The starting design is a 118-residue nanobody against Colicin-D from Gammaproteobacteria, and the target sequence may represent just one domain.

Target: MSMDLINLARRFSNSVVSAEAFADTYIAQWSNERDTDRLKHDETNISECASSIFVLADSFNPDANRRESELDEKHLKLEVQSTLRKFNLD

Starting design: EVQLVESGGGVVQPGGSLRLSCAASGFTVSDYAMYWYRQAAGIERELIATIFRDGSTDYVDSVKGRFTISRDNSENTMYLQMNSLRAEDTGLYYCARRIRGSGGTFYWGQGTLVTVSS

Computed backbone of the complex, before any changes:
């Protein structure tokens, strides 16, 4: 359920989970919900928020050799926090 | 190149145990989160267990307390210990590693078959 993804993002936003654990869990759960056709049951606001955060999580690279298009932990957290606020899901 | 090879599947009676192995090459297992998935006939592949880079683990409710994911960094291998097996655990078991920046795709092994029947 996408609300479970939002709650995971909230935990990351509040520093309850690490950036690596967040990204790894988020992407795996997103892919599972897509593959089991569960995403279509969510409200549009929640679905759009979860989709936006998926792009951020997918762009995260914890390694120092990351590309310019990739996010480090600090920027990932800022972008996730901003996205949650934009959709009134913080 | 990244390769994942599962082994250890077989036929087992209900209540029995199996240990699955996922031998990795092309990367170090301790540098990535790794996953076990299973696929029963007529059902989509489902995530069942995760081991994160820091060694912490996560499981779906249906396997909690019965399955244990682990790794041995010296052998570059991930394991799934399956205890108290049930008929509904029958399926093809895959290990996986996420491909960063791919839109949620994974490297997959070929799968190893687990059959729980009397």
């Amino acid at each position: 359920m996408s609300m479970d993804l939002i709650n995971l993002a909230r935990r990351f936003s509040n520093s309850v989970v690490s950036a690596e654990a967040f990204a790894d869990t988020y992407i795996a759960q997103w892919s599972n919900e897509r593959d089991t056709d569960r995403l279509k049951h969510d409200e549009t606001n929640i679905s759009e928020c979860a989709s936006s955060i998926f792009v951020l999580a997918d762009s995260f690279n914890p390694d120092a050799n990351r590309r310019e298009s990739e996010l480090d932990e600090k920027h990932l957290k800022l972008e996730v926090q901003s996205t949650l606020r934009k959709f009134n899901l913080d | 190149e990244v390769q994942l090879v599962e082994s250890g599947g077989g036929v087992v009676q209900p209540g029995g145990s199996l240990r699955l192995s996922c031998a990795a090459s092309g990367f170090t297992v301790s540098d990535y989160a790794m996953y076990w998935y299973r696929q029963a006939a007529g059902i989509e592949r489902e995530l069942i267990a995760t081991i994160f880079r820091d060694g912490s683990t996560d499981y779906v409710d249906s396997v909690k307390g019965r399955f244990t994911i682990s790794r041995d960094n010296s052998e570059n291998t991930m394991y799934l210990q399956m205890n108290s097996l049930r008929a509904e655990d029958t399926g093809l078991y895959y290990c996986a590693r996420r491909i960063r920046g791919s839109g949620g795709t994974f490297y997959w092994g070929q799968g190893t078959l687990v059959t729980v029947s009397s």

Numbering runs sequentially along each chain and follows no antibody scheme. All structures and binding outcomes here are computational estimates, and none has been measured.

The nanobody sits on a mostly helical, acidic surface. In CDR1, A33 and Y35 meet target D24. In CDR2, F52 covers target A21 and D24, while R53 pairs with target E20 and D63. CDR3 brings two more arginines, R98 and R100, followed by a glycine-rich stretch whose backbone hydrogen-bonds to target S31, R34 and D58.

## Variant 1: R98→F

Binder R98 forms a salt bridge with target D24 and lies against target I27. With phenylalanine there, the design is predicted to bind much worse. No reliable pose emerges, perhaps because a rigid ring cannot follow the path of a flexible side chain.

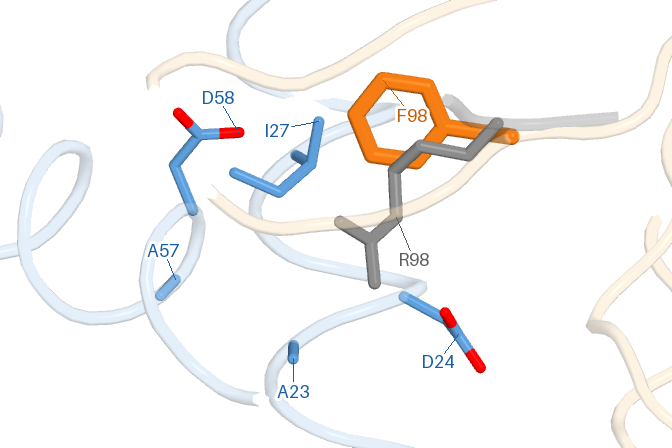
R98→F laid onto the earlier pose near target D24 and I27, with the old side chain gray, the new one orange and target residues blue. Here and below, any dashes link polar atoms that lie close in one sampled model; some don't hold up in repeat predictions, and the text doesn't count them.

## Variant 2: R100→S

Serine replaces binder R100, which touches target N61 and pairs with target D63. The modelled interface deteriorates sharply, and the nanobody's placement becomes uncertain. Serine probably lacks the reach and charge to hold this loop against the acidic surface.

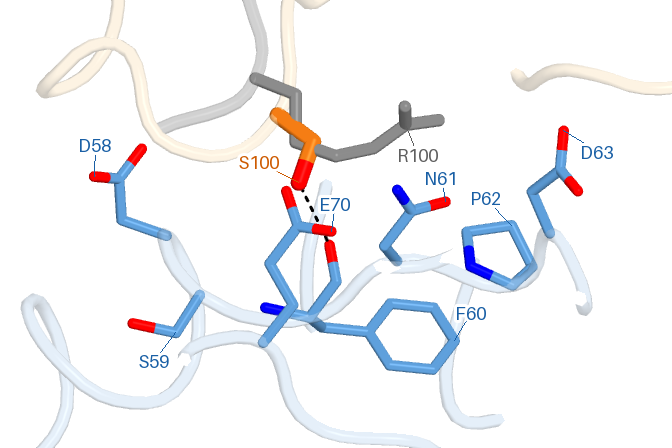
R100→S beside target N61, P62 and D63.

## Variant 3: G103→K

The backbone of binder G103 hydrogen-bonds to target R34 and D58. Lysine is computed to be unfavorable, so the starting design stays. There is no dependable pose to inspect, though repulsion from target R34 is one possible cause.

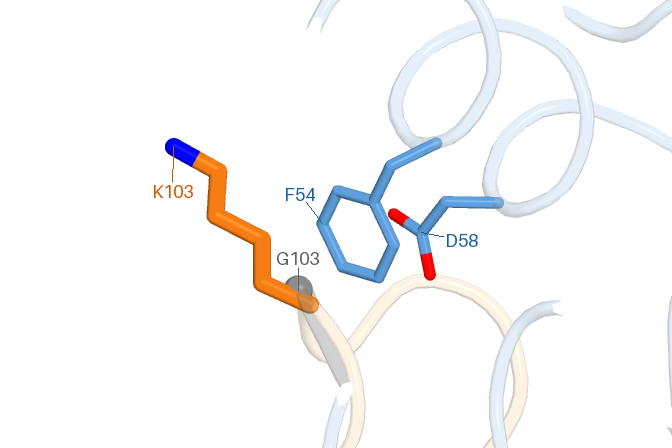
G103→K with target F54 and D58.

## Variant 4: F52→I and D54→S

In CDR2, F52 rests on target A21 and D24, while binder D54 makes no lasting contact. The pair of replacements is predicted to bind better and gives the best design so far.

I52 keeps the same partners, and S54 still has none. In the binder's framework, Y37 gains contact with target N32 and E44 a salt bridge with target R38, while CDR3 loses two backbone hydrogen bonds. Less bulk or less negative charge may help the nanobody settle, but the two effects cannot be separated.

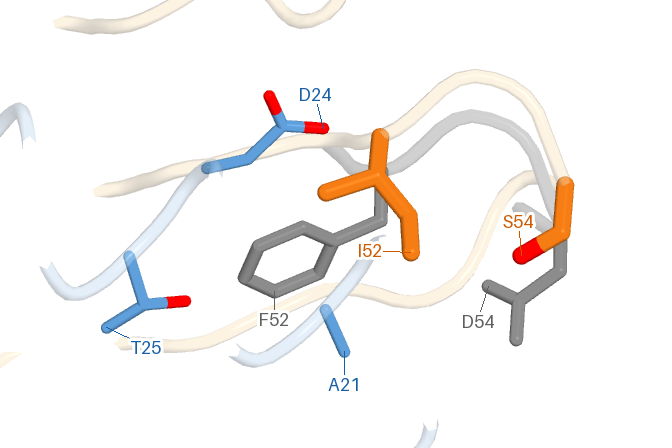
F52→I and D54→S, with target A21, D24 and T25.

## Variant 5: G104→N

Binder G104 in CDR3 meets target R34 through a backbone hydrogen bond. Asparagine is computed to be strongly unfavorable and leaves no well-defined complex. The loop may need glycine's small size or its unusual backbone angles.

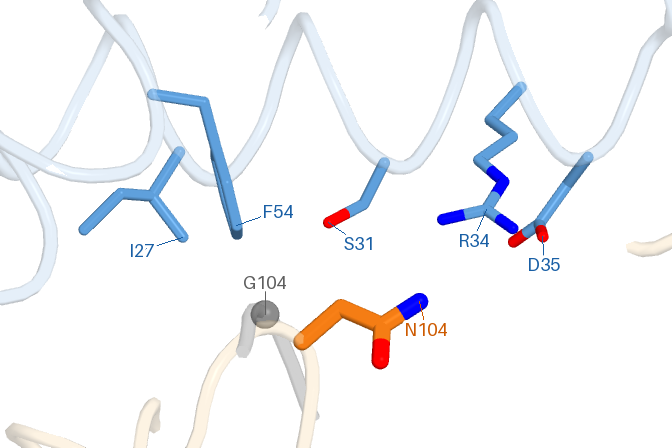
G104→N among target S31, R34 and F54.

## Variant 6: G104→T

Threonine replaces the same glycine, with its backbone bond to target R34. This variant is predicted to bind far worse. It too lacks a trustworthy pose, strengthening the inference that the position has little tolerance for a side chain.

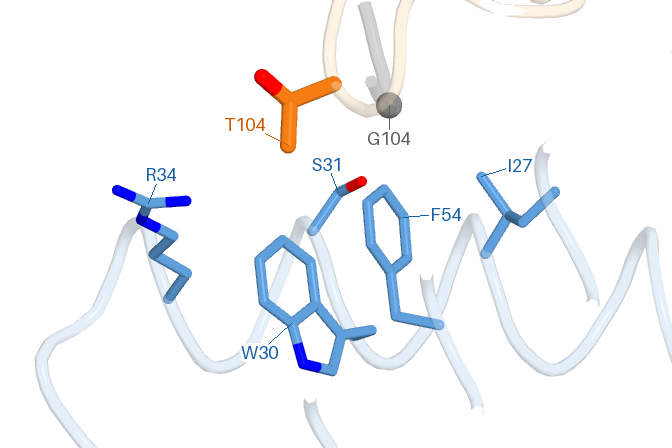
G104→T near target W30, S31 and R34.

## Variant 7: A33→L

Binder A33 in CDR1 sits against target D24. With leucine, the modelled interface deteriorates greatly. No clear binding mode remains, which suggests that the space fits a methyl group but not a larger hydrophobic branch.

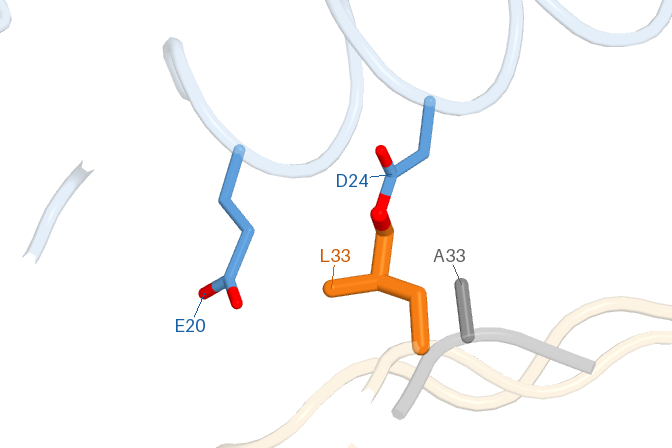
A33→L beside target E20 and D24.

## Variant 8: G101→E

In the best design so far, G101 of CDR3 only grazes target D58. The glutamate variant is predicted to bind worse. E101 gains a salt bridge with target R67 but also approaches the negative target E70. Binder R45 loses its salt bridge with target D35, and binder R100 leaves target N61. Repulsion and these losses probably outweigh the new pair.

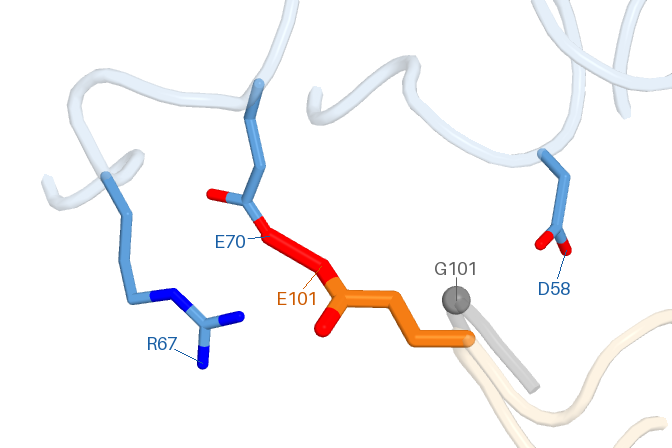
G101→E with target D58, R67 and E70.

## Variant 9: R98→M

Methionine replaces binder R98, which pairs with target D24 and touches target I27. The modelled interface improves, and M98 is carried forward.

M98 lies against both target residues. Binder R100 shifts from target N61 and D63 to touch target P62 and take over the salt bridge with D24. A slim, flexible chain seems to fit where phenylalanine does not, and the charge at position 98 appears dispensable when a neighbor can supply it.

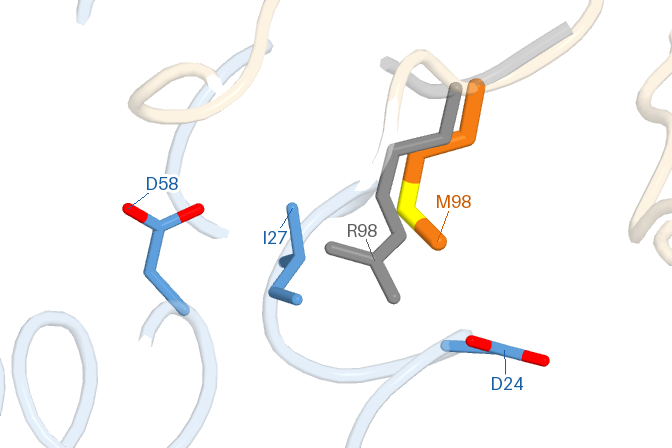
R98→M near target D24, I27 and D58.

## Variant 10: I52→L

Binder I52 contacts target A21 and D24. Its isomer leucine is computed to be highly unfavorable. L52 keeps only target A21, and binder Y37 and R45 lose target N32 as binder L47 picks it up. Moving the side-chain branch may shift how the whole nanobody sits.

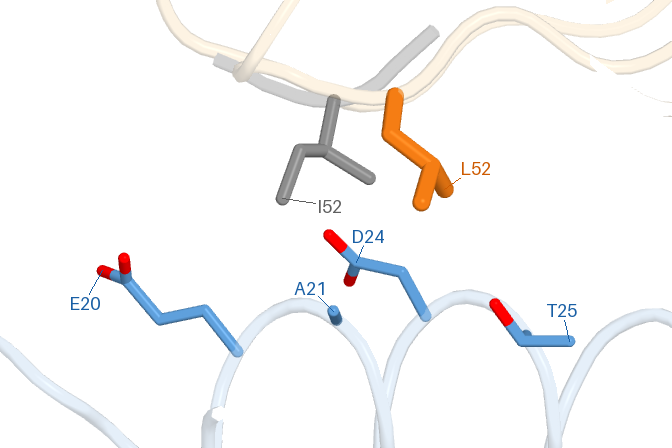
I52→L with target E20, A21, D24 and T25.

## Variant 11: R53→I and G103→L

Binder R53 forms salt bridges with target E20 and D63, and binder G103 bonds to target R34 and D58. With both replaced, predicted binding is much worse. I53 scarcely reaches target E20. L103 keeps the bond to target R34, loses target D58 and touches target F54. The missing salt bridges are a plausible cause, although this variant isolates neither replacement.

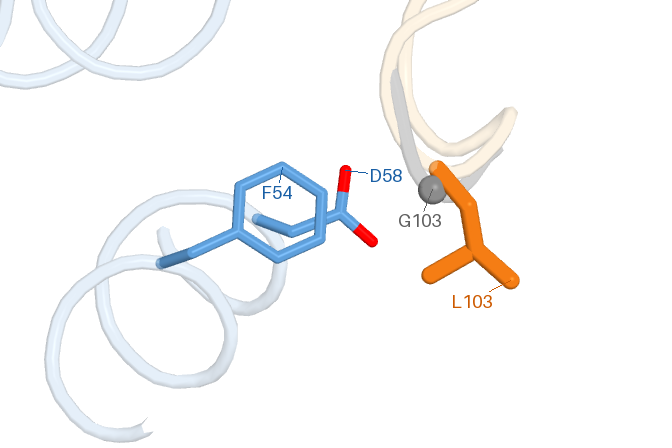
G103→L beside target F54 and D58.

## Variant 12: S102→M

The backbone of S102 in CDR3 hydrogen-bonds to target D58. Methionine leaves predicted binding about the same and is not kept. M102 only brushes that aspartate, and binder G104 loses its bond to target R34, so these two bonds may contribute little.

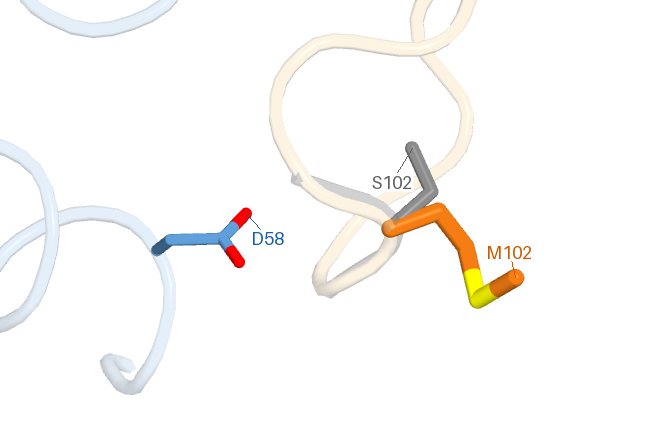
S102→M next to target D58.

## Variant 13: Y35→D

Binder Y35 hydrogen-bonds to the backbone of target D24 and covers target A28. The modelled interface deteriorates severely with aspartate. The new side chain loses the bond and hardly meets target A28, despite contacts gained in CDR2 and CDR3. It is probably too short, and its charge ill suited to an acidic neighborhood.

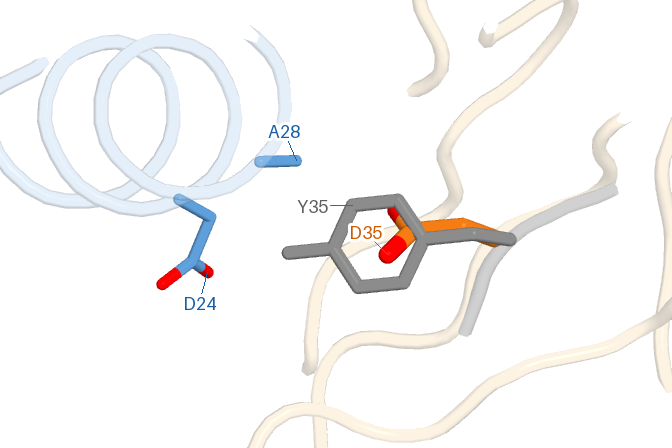
Y35→D with target D24 and A28.

## Variant 14: R53→N

Binder R53, the partner of target E20 and D63, is now replaced alone. Asparagine is computed to be very unfavorable. Both salt bridges vanish, N53 makes only glancing contact with target E20, and binder R100 leaves target P62. This points to a need for length and positive charge.

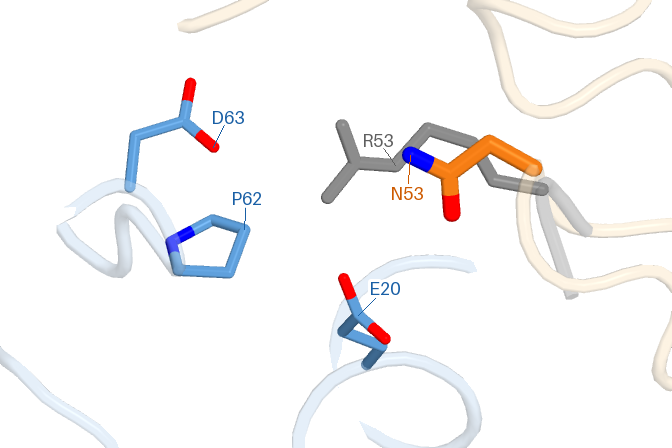
R53→N near target E20, P62 and D63.

## Variant 15: R53→Y and G103→V

Tyrosine replaces the binder arginine bridging target E20 and D63, and valine the glycine bonded to target R34 and D58. The design is predicted to bind far worse and cannot be placed with confidence. Losing the arginine may be enough to explain this, though valine could also strain the loop.

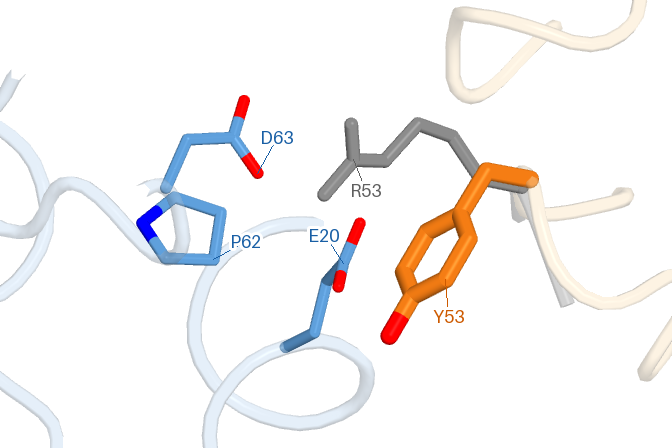
R53→Y laid onto the earlier pose, with target E20, P62 and D63.

## Variant 16: G103→F

Binder G103, with its backbone bonds to target R34 and D58, becomes phenylalanine. The replacement is computed to be roughly neutral, and glycine stays. F103 retains both bonds and adds packing against target F54 and D58. There seems to be room for a ring, so bulk alone is unlikely to explain the lysine result.

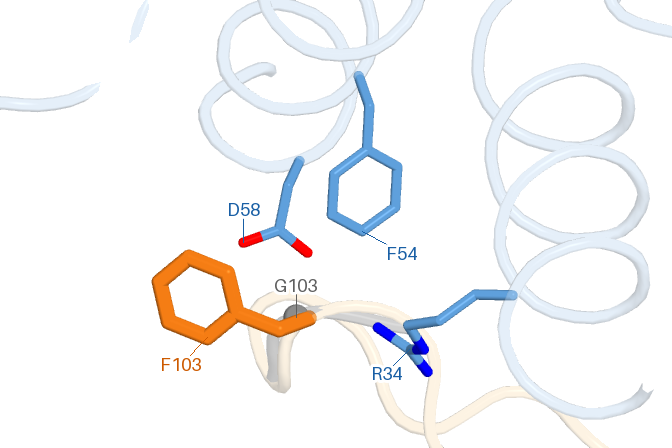
G103→F among target R34, F54 and D58.

## Variant 17: I52→S

Serine replaces binder I52, which rests against target A21 and D24. This variant is predicted to bind better and becomes the best design so far.

S52 hydrogen-bonds to target D24 and to the backbone of target E20. Binder Y35 and T50 gain packing against target D24, and T50 bonds to target T25. The salt bridges from binder R53 to target E20 and from binder R100 to target D24 are lost. A small hydroxyl side chain probably lets CDR2 approach the helix while satisfying its polar groups.

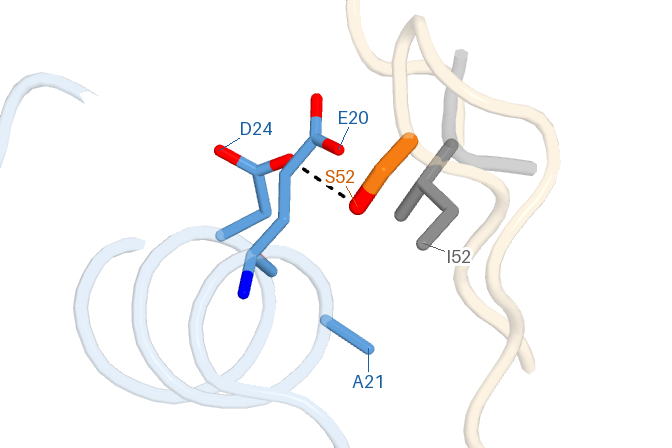
I52→S with target E20, A21 and D24.

## Variant 18: F106→Y

F106 in CDR3 lies on target A28. Predicted binding is essentially unchanged with tyrosine, which is not carried forward. Y106 keeps the packing and bonds to the backbone of target A28, while binder G104 loses its bond to target S31. The gain and loss may cancel.

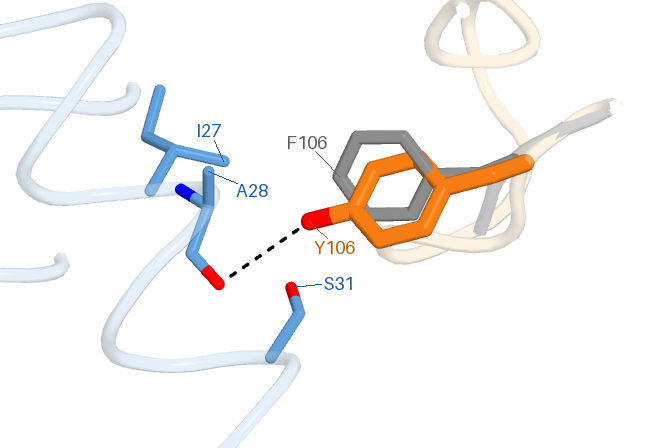
F106→Y beside target I27, A28 and S31.

## Variant 19: S52→K and M98→W

Binder S52 bonds to target E20 and D24, and binder M98 touches target I27. With lysine and tryptophan, the modelled interface deteriorates drastically. No convincing pose remains. Either larger side chain could crowd the helix, and their effects are not separated.

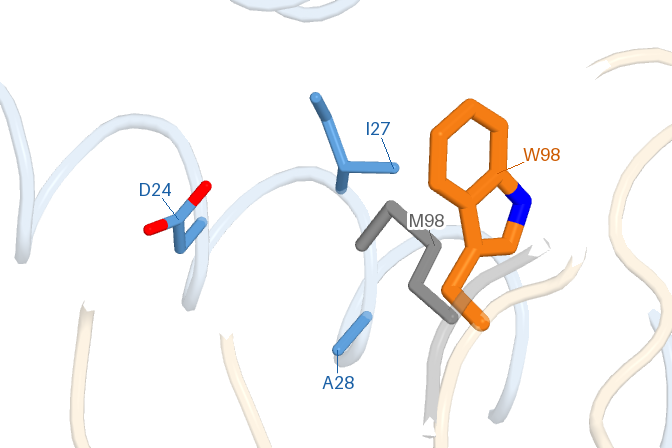
M98→W laid onto the earlier pose, with target D24, I27 and A28.

## The final design

The overall best is variant 17, which carries F52→S, D54→S and R98→M and is predicted to bind far better than the start, with a confidently modelled interface.

Final design: EVQLVESGGGVVQPGGSLRLSCAASGFTVSDYAMYWYRQAAGIERELIATISRSGSTDYVDSVKGRFTISRDNSENTMYLQMNSLRAEDTGLYYCARMIRGSGGTFYWGQGTLVTVSS

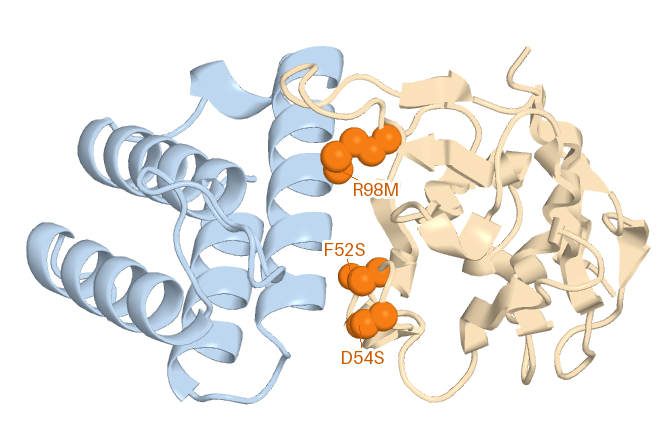
The final complex, with the target pale blue, the binder pale orange and side chains that differ from the start as orange spheres.

The predictions favor a close fit along the target helix from E20 to N32. Around target D24, they favor a small residue at binder position 33, tyrosine at 35 and a small hydrogen-bonding side chain at 52. Binder position 53 suits a long, positive arginine reaching target D63, and 98 suits flexible methionine against target I27. Binder S54 bonds to target E20, though it is never tested alone. Glycine at binder 104 and an aromatic ring at 106 meet target S31 and A28, with support from framework residues Y37, E44, R45 and L47.

On the binder, the predictions argue against added bulk at 33 or 104, rings at 98, leucine at 52, acids at 35 or 101, lysine at 103 and loss of R53. Shortening R100 is unfavorable in the starting design, although it has no steady contact in the final one. Positions 102, 103 and 106 each accept a larger side chain without predicted gain. Overall, the models favor side chains that fit the helix closely over those that simply add a contact.